The target is a LysR family transcriptional regulator from Candidatus Altarchaeota.

Target sequence: MKPRARIWIEDRGKPLFGDGKIALLETIEWFGSMNRAAQEFGMSYLHAQKKIKTLEKRLGVKLVETTVGGKHGGGSKLTGKGRRLIKNYKKFRDEVDAVMQKMWDLLLQRRASPSL

Starting nanobody, numbered sequentially along the chain: QVQLQESGGGLVQAGSSLRLACAATGSIKSINLMGWYRQAPGKQRGMVAIILDDYFTNYADSVKGRFTISRDNAKNTVYLQMNSLKPEDTATYYCHAVVSPYPDSSSLGESYWGQGTQVTVSS

In silico complex, binder last:
């Protein structure tokens, strides 16, 4: 048995970001393109742009830079803050998962394996 | 260089199940995104399911609840379990992987595609 959890960050009682938005940002970096990342997520470019713009507004920082190249030749990449957000969130999630596993082993796995 | 090999396609009747597999070989240290796409005759290739590392999955609306993507990182293999198959699922299914051979640089990820495996669902 292994413990699992869904984790997201809230601000003023409303969801702000979690695994999905972090995955979208990471994919934008890898493709160099928001449009290509949106395709991987089965969403429109405009929907992906809105998700990112809303996150940037609520955080008060830019996470994605778009380079204008005219005919779809432009690209997108993360800002330094965008890359740091991904790195820190993934580390935060890894540490939470490790603590959750440790507490499961110490508190619940022990009780789930009774003597005869 | 990465090579992708799909397997598990075939001809089945509606309501049946199939399991597709895609094994990645070659220089595969940094495969972070894998997925399945499909293309029916006369249609554009579309995303079916993606898996990013072991923390995120996403599905096309048309397959949610019927298809499940999973990944064995030790074997660099992605699977697609396809249940309750419909004639509309008939397509060539392509494995897709994004490989980042330079994860600590500004290099862009490289996309690789398999040859495709045919899935045909008869009524």
């Amino acid at each position: 048995m292994k413990p699992r959890a869904r984790i997201w960050i809230e601000d003023r009682g409303k969801p702000l970001f979690g695994d999905g938005k972090i995955a979208l940002l990471e994919t934008i970096e890898w493709f160099g393109s928001m449009n290509r990342a949106a395709q991987e997520f089965g969403m429109s470019y405009l929907h992906a742009q809105k998700k990112i713009k809303t996150l940037e507004k609520r955080l008060g920082v830019k996470l994605v830079e778009t380079t204008v190249g005219g005919k779809h030749g432009g690209g997108s990449k993360l800002t330094g803050k965008g890359r740091r957000l991904i790195k820190n969130y993934k580390k935060f999630r890894d540490e939470v998962d490790a603590v959750m596993q440790k507490m499961w082993d110490l508190l619940l796995q022990r009780r789930a394996s009774p003597s005869l | 260089q990465v090579q992708l090999q799909e397997s598990g396609g075939g001809l089945v009747q509606a309501g049946s199940s199939l399991r597709l597999a895609c094994a990645a070989t070659g220089s595969i240290k940094s495969i972070n995104l894998m997925g399945w796409y499909r293309q029916a005759p006369g249609k554009q290739r579309g995303m079916v399911a993606i898996i990013l590392d072991d923390y995120f999955t996403n599905y096309a609306d048309s397959v949610k609840g019927r298809f499940t993507i999973s990944r064995d990182n030790a074997k660099n293999t992605v699977y697609l379990q396809m249940n309750s198959l419909k004639p509309e699922d008939t397509a060539t299914y392509y494995c897709h992987a994004v490989v980042s051979p330079y994860p600590d640089s500004s290099s862009l990820g490289e996309s690789y595609w398999g040859q495709g495996t045919q899935v045909t669902v008869s009524s």

Every structure described here, and every gain, loss or tie in binding, is a computational estimate rather than a measurement.

## Step 1: D53E

Q: I'm planning to introduce D53E into the binder. What happens to binding?

A: Predicted binding stays put. The mutation lengthens an acidic CDR2 side chain by one carbon. Neither version can be placed reliably on the target, so there are no contacts to compare. The starting design remains the current lead.

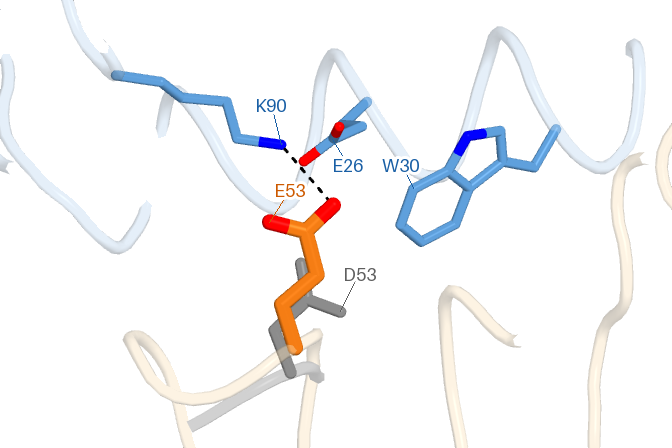
D53E is shown with the old side chain in gray, the new one in orange, and target residues Glu26, Trp30 and Lys90 in blue. Only one of the repeated predictions is pictured each time, with dashes for its possible hydrogen bonds; the discussion ignores those that don't recur across predictions.

## Step 2: L33I+D53E

Q: Does L33I+D53E strengthen how the binder holds onto the target?

A: No, computed binding stays roughly where it was. Changing the branching of a hydrophobic CDR1 side chain alongside the longer acid still leaves the binder's placement uncertain. The pair is set aside.

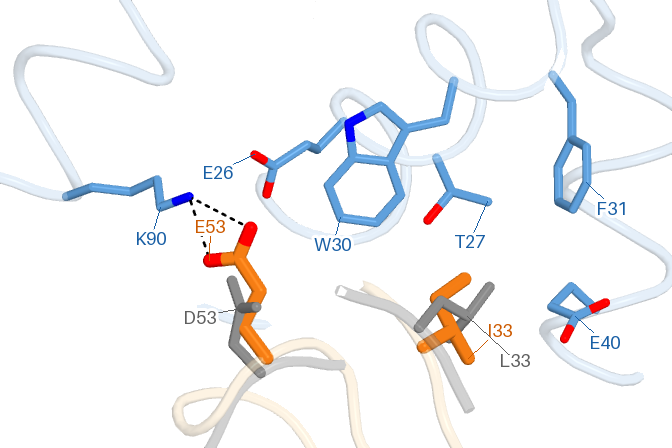
L33I+D53E is shown near target Glu26, Trp30, Glu40 and Lys90.

## Step 3: F56N+L108W

Q: Does F56N+L108W leave the binder binding better or worse than the current lead?

A: Worse, by prediction. CDR2 trades an aromatic ring for a small amide, while CDR3 gains a bulky indole. With no dependable complex before or after, contacts cannot explain the decline.

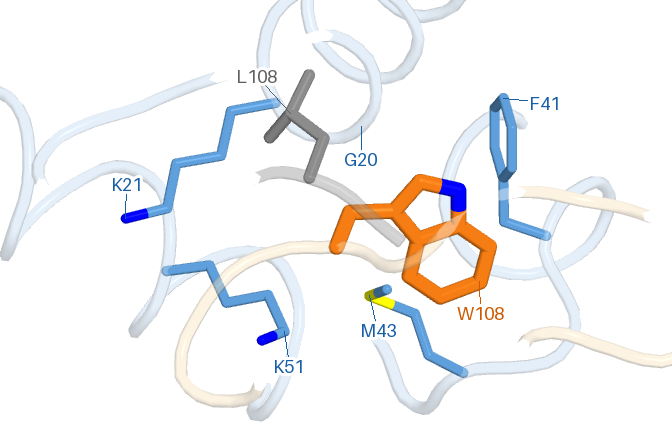
L108W is shown near target Lys21, Phe41 and Met43, with the old binder laid onto the new pose.

## Step 4: L33W+F56L

Q: Is L33W+F56L harmful or helpful?

A: Harmful, the predictions suggest. A CDR1 side chain grows considerably and one in CDR2 loses its ring. The binding arrangement remains unresolved, and so does the cause.

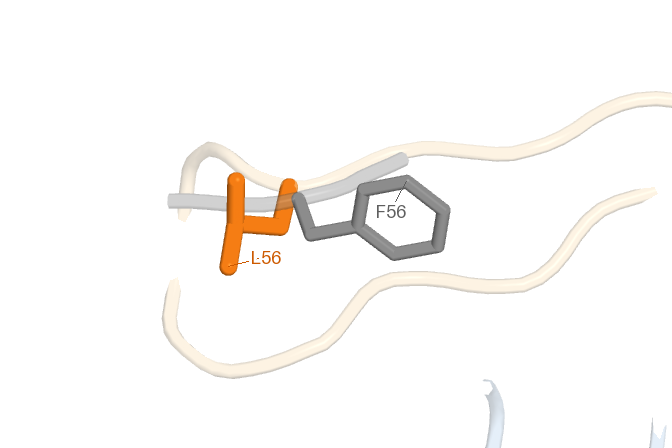
F56L is shown with the old binder laid onto the new pose and no target residue near enough to draw.

## Step 5: N32R+D53Y

Q: Is the N32R+D53Y variant an improvement over the current lead?

A: Yes, a predicted improvement, and a well-defined complex emerges. Binder Arg32 in CDR1 rests against target Trp30, a pairing that suits arginine's flat, positive tip. Binder Tyr53 lies against target Glu26 and Lys90 and hydrogen-bonds to both. This step alone cannot divide the credit, and both mutations carry forward.

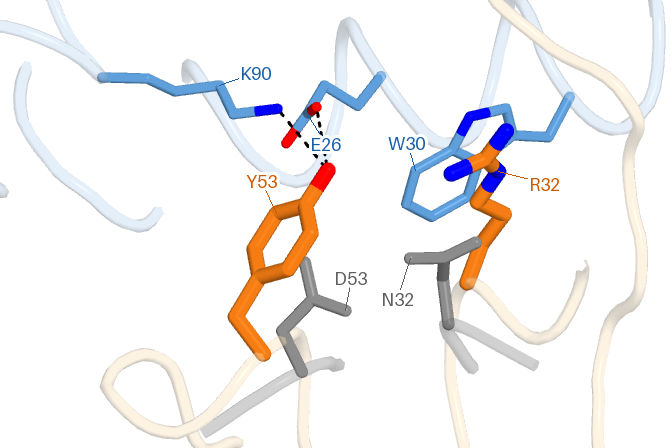
N32R+D53Y is shown with target Glu26, Trp30 and Lys90.

## Step 6: L33M+Y102N

Q: I need a binder at least as good as the current lead. Does L33M+Y102N clear that bar?

A: Yes, it is predicted to match the lead, though it does not replace it. Binder Leu33 touches target Trp30 and Glu40, whereas methionine keeps only Glu40. Binder His96 also loses its hydrogen bond to that glutamate. Position 102 in CDR3 has no lasting contact either way, so the contacts do not explain why these losses are tolerated.

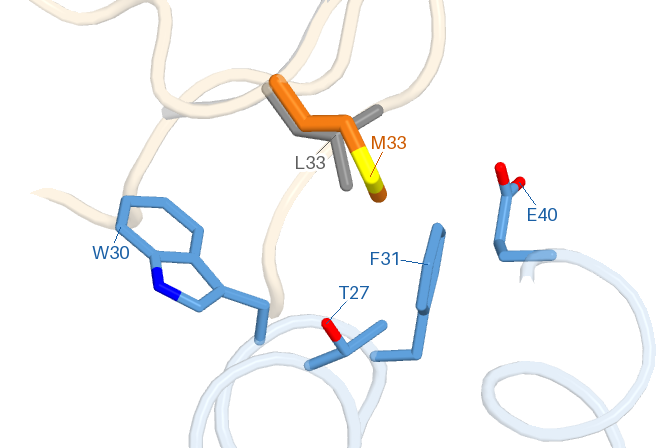
L33M is shown with target Thr27, Trp30, Phe31 and Glu40.

## Step 7: D54E+Y55I

Q: Suppose I introduce D54E+Y55I. What happens to binding?

A: Predicted binding drops sharply. In the lead's CDR2, Asp54 forms a salt bridge with target Lys2 and a backbone hydrogen bond to target Arg4, while binder Tyr55 leans on target Asp19 and Arg93. The variant has no reliable placement. Since charge is preserved, the acid's extra length or the missing ring may be responsible.

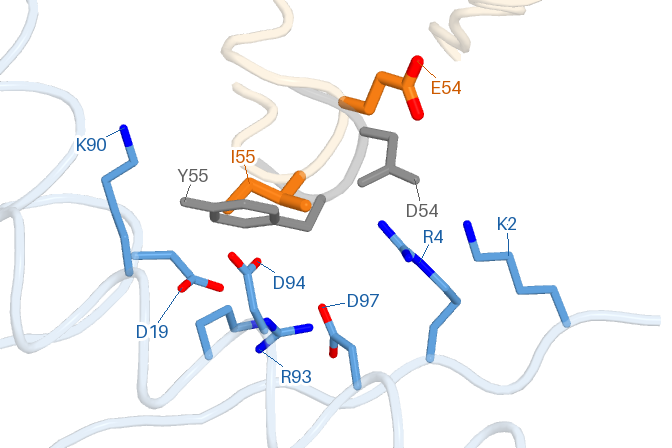
D54E+Y55I is laid onto the earlier pose beside target Lys2, Arg4, Asp19 and Arg93.

## Step 8: L108W

Q: Does L108W alone strengthen the binder's hold?

A: No, modelled binding gets weaker. Binder Leu108 only grazes target Trp30, Phe31 and Gly32, and with tryptophan the complex becomes uncertain. The indole is probably too bulky here: a light contact need not mean there is room to fill.

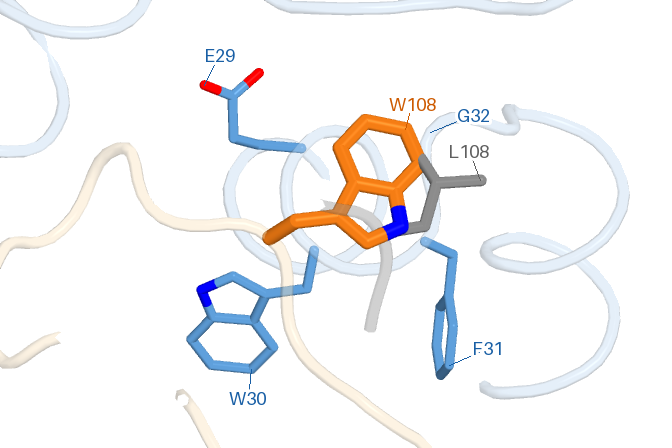
L108W is shown with target Glu29, Trp30, Phe31 and Gly32.

## Step 9: L33I+Y53E

Q: Does L33I+Y53E bind better or worse than the current lead?

A: Better, as computed, and it becomes the lead. Binder Ile33 keeps leucine's contacts with target Trp30 and Glu40. Binder Glu53 replaces tyrosine's hydrogen bonds with a salt bridge to target Lys90 and packing against Trp30, which may outweigh sitting near the negative target Glu26.

This design differs from the step 2 variant only by binder Arg32, so the arginine appears to matter in this background.

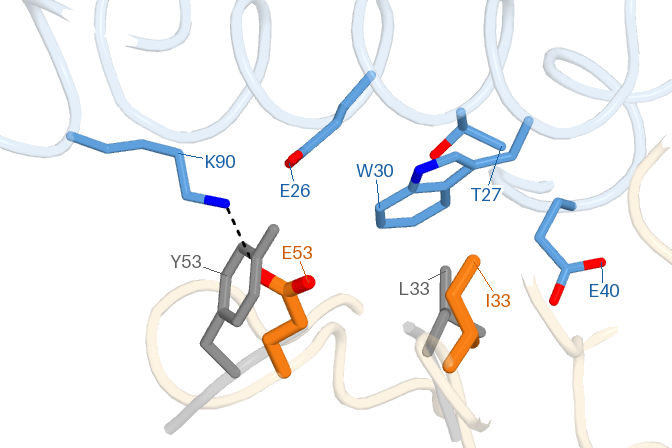
L33I+Y53E is shown with target Glu26, Trp30, Glu40 and Lys90.

## Step 10: I50S+L108F

Q: Is I50S+L108F helpful or harmful?

A: Harmful to predicted binding. Binder Ile50 in CDR2 sits against target Glu40, which serine hardly reaches. Binder Phe108 keeps leucine's contact with target Phe31 and adds Gly32. Elsewhere, binder His96 loses its hydrogen bond to target Glu40, and binder Asn58 trades its hydrogen bond to the target Phe41 backbone for simple packing. Loosening around these two target residues is a plausible cause, though neither mutation is tested alone.

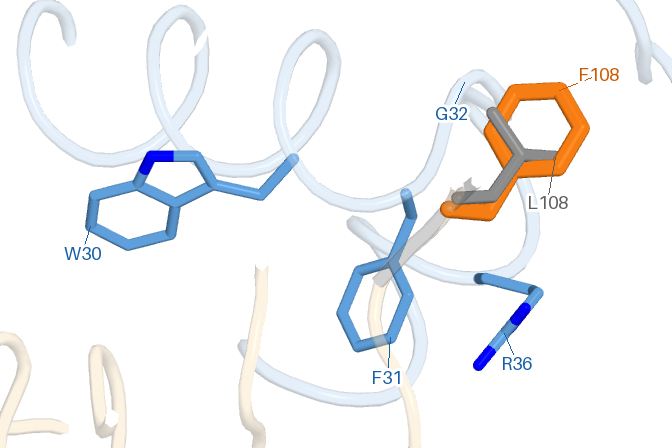
L108F is shown with target Trp30, Phe31, Gly32 and Arg36.

## Step 11: R32N+G109M

Q: Does the R32N+G109M variant improve on the current lead?

A: No, it is a predicted step backward. Binder position 32 still touches target Trp30 as asparagine. In CDR3, Gly109 shares a main-chain hydrogen bond with that tryptophan, whereas methionine only rests against it. Binder Ile50 also loses touch with target Glu40. Glycine may permit the backbone shape this bond needs, but removing the arginine could contribute too.

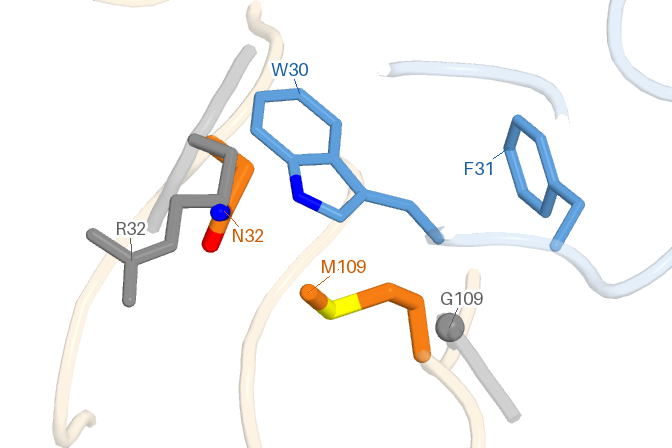
R32N+G109M is shown with target Trp30 and Phe31.

## Step 12: E53N

Q: I need to at least match the current lead. Does E53N manage that?

A: No, its predicted binding falls short. Binder Asn53 turns the uneasy closeness to target Glu26 into a hydrogen bond, but gives up the salt bridge to target Lys90 and the contact with Trp30. Binder Tyr55 also loses its contact with target Ala23 and its hydrogen bond to Glu26. Here the glutamate seems worth the repulsion it brings.

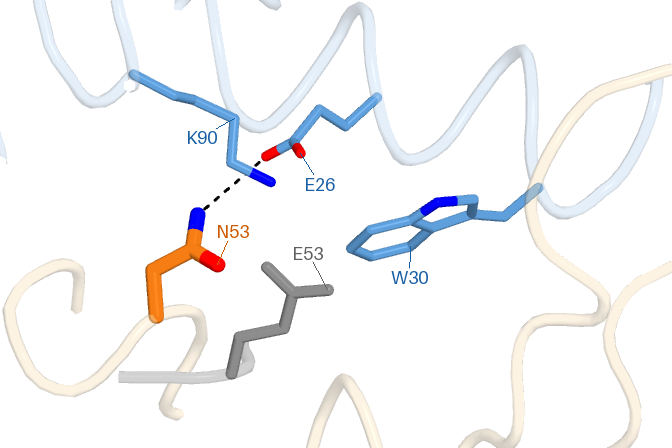
E53N is shown with target Glu26, Trp30 and Lys90.

## Step 13: F56T+N58E

Q: If I introduce F56T+N58E, what happens to binding?

A: Computed binding decreases greatly. In the lead, binder Phe56 covers target Asp19, Gly20, Ala23 and Phe41, and binder Asn58 hydrogen-bonds to the backbone of that Phe41. The variant finds no convincing position. Threonine probably cannot cover the same surface, and glutamate cannot donate a hydrogen bond as an amide can, so either CDR2 change could be costly.

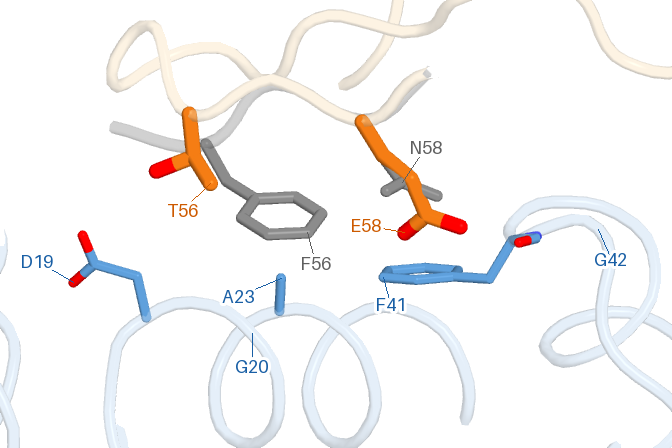
F56T+N58E is laid onto the earlier pose beside target Asp19, Gly20, Ala23 and Phe41.

## Step 14: L52V

Q: Does L52V tighten the binder's grip on the target?

A: Yes, it strengthens predicted binding and joins the lead. Binder Val52 in CDR2 touches target Ala23 and Trp30, just as leucine does, so the contact partners do not explain the gain. The smaller side chain may simply fit more comfortably against the target helix.

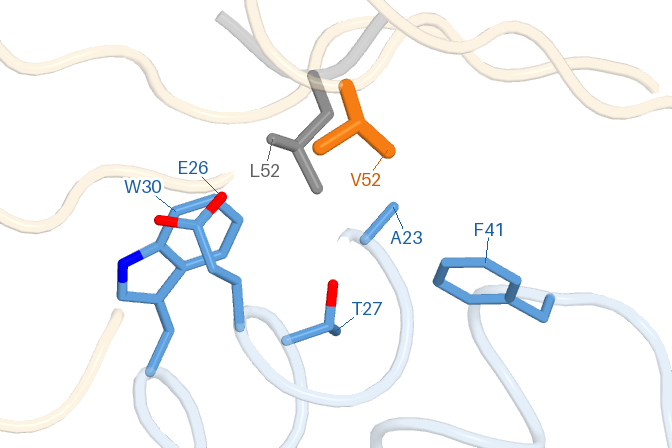
L52V is shown with target Ala23, Thr27, Trp30 and Phe41.

## Step 15: Y55L+F56N

Q: Is binding better or worse with Y55L+F56N than with the current lead?

A: Far worse, by prediction. Binder Tyr55 lies against target Asp19 and Ala23 and hydrogen-bonds to Glu26, while binder Phe56 covers an overlapping patch extending to target Phe41. Without both rings, the complex is no longer well defined. This surface seems to favor broad aromatic side chains, although their separate contributions are unknown.

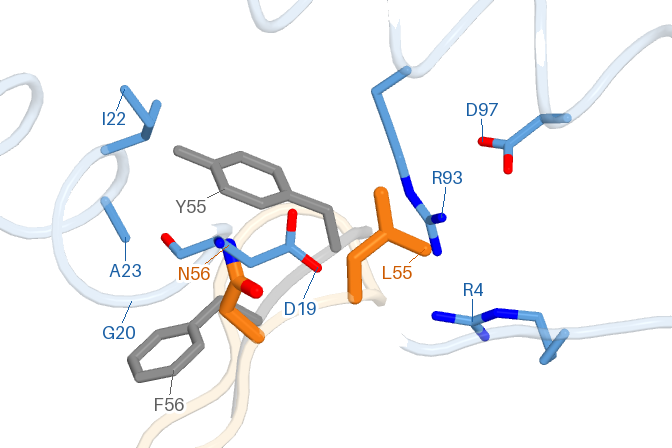
Y55L+F56N is laid onto the earlier pose beside target Asp19, Gly20, Ile22 and Ala23.

## Step 16: R32S+S107W

Q: Does R32S+S107W harm or help?

A: It harms predicted binding severely. In the lead, binder Arg32 lies against target Trp30, and Ser107 in CDR3 just brushes the same residue. The variant cannot be positioned with confidence. Serine may be too short to replace arginine, the new tryptophan may crowd the site, or both.

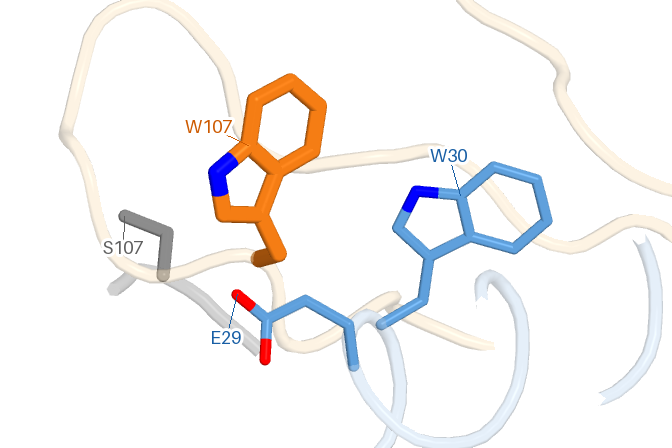
S107W is laid onto the earlier pose beside target Glu29 and Trp30.

## Step 17: P103G+S111V

Q: Is P103G+S111V an improvement over the current lead?

A: Yes, a computed improvement, and both CDR3 mutations are kept. Binder Ser111 hydrogen-bonds to target Arg36, whereas valine settles against target Phe31. Binder His96 also gains packing against target Glu40. Hydrophobic cover for the phenylalanine may be worth more than the polar bond. Binder position 103 has no persistent contact before or after, but glycine could help by freeing the loop, so the credit stays with the pair.

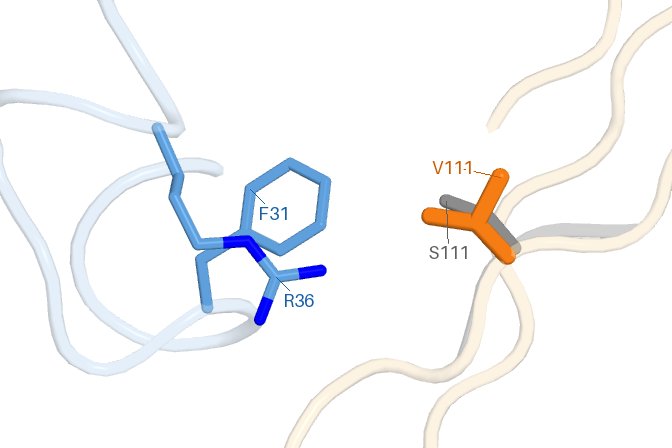
S111V is shown with target Phe31 and Arg36.

## Step 18: V52I

Q: I want a binder no worse than the current lead. Does V52I qualify?

A: No, it is predicted to fall short. Binder Val52 now touches target Ala23, Trp30 and Phe41. Isoleucine loses Ala23, and binder Ile50 loses target Phe41. Since leucine and isoleucine both trail valine, the space seems to suit a side chain one carbon smaller than theirs.

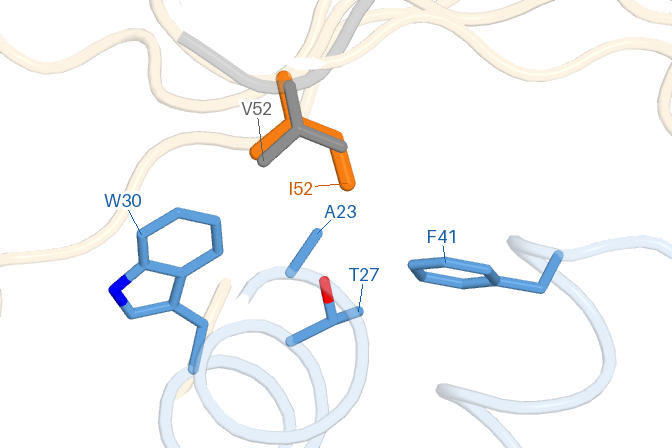
V52I is shown with target Ala23, Thr27, Trp30 and Phe41.

## Step 19: S100K+E110D

Q: I'm planning to introduce S100K+E110D. What happens to binding?

A: It is expected to decrease. Binder Ser100 in CDR3 nestles against target Trp30, while lysine makes no lasting contact. Neither acid at binder position 110 engages the target steadily. Farther away, binder Met47 loses target Phe41 and binder Tyr55 loses target Ile22, suggesting that the pair shifts how the binder sits.

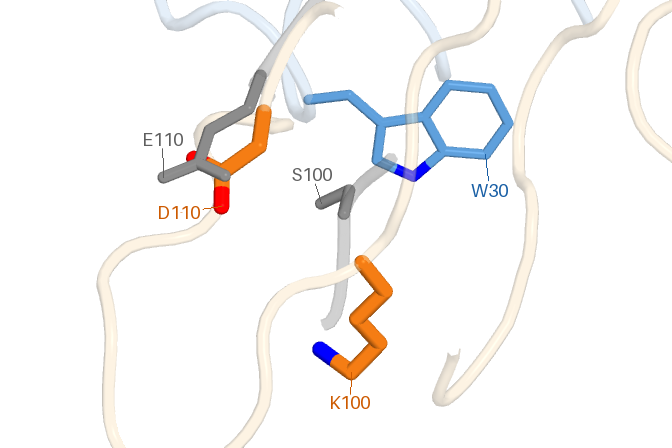
S100K+E110D is shown with target Trp30.

## The resulting design

The best design is the lead from step 17, which carries N32R+L33I+L52V+D53E+P103G+S111V relative to the start. Its predicted binding is far better than that of the starting nanobody, and its interface is modelled with confidence.

Final sequence: QVQLQESGGGLVQAGSSLRLACAATGSIKSIRIMGWYRQAPGKQRGMVAIIVEDYFTNYADSVKGRFTISRDNAKNTVYLQMNSLKPEDTATYYCHAVVSPYGDSSSLGEVYWGQGTQVTVSS

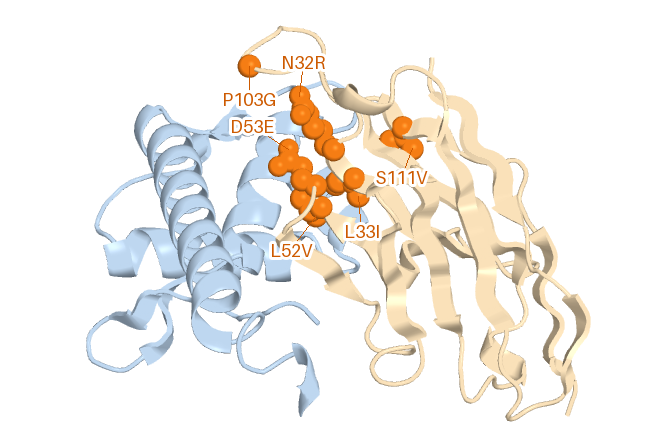
The whole final complex is shown with the target in pale blue, the binder in pale orange, and side chains that differ from the start as orange spheres.

## What this target wants

The predictions favor a binder that surrounds target Trp30 and Phe31 on this mostly helical site. Binder Arg32, Ile33 and the small Ser100 meet the tryptophan, while Gly109 bonds to its backbone. The binder's aliphatic Val98, Leu108 and Val111 cover the phenylalanine.

In CDR2, they favor a compact valine at 52, a glutamate at 53 that reaches target Lys90, and aromatic rings at 55 and 56 over target Asp19 and Ala23. Around target Glu40 and Phe41, the binder supplies hydrophobic packing from Ile50 and framework Met47, with hydrogen bonds from Asn58, His96 and framework Tyr37.

Single mutations argue against a larger side chain at binder position 52, a neutral amide at 53 and tryptophan at 108. Paired mutations suggest, less directly, avoiding the loss of Arg32 or either CDR2 ring, a smaller residue at 50, or large ones at 100, 107 and 109. Context matters too: binder Ile33 and Glu53 bring no predicted gain to the starting design, yet together they improve the lead once Arg32 is present.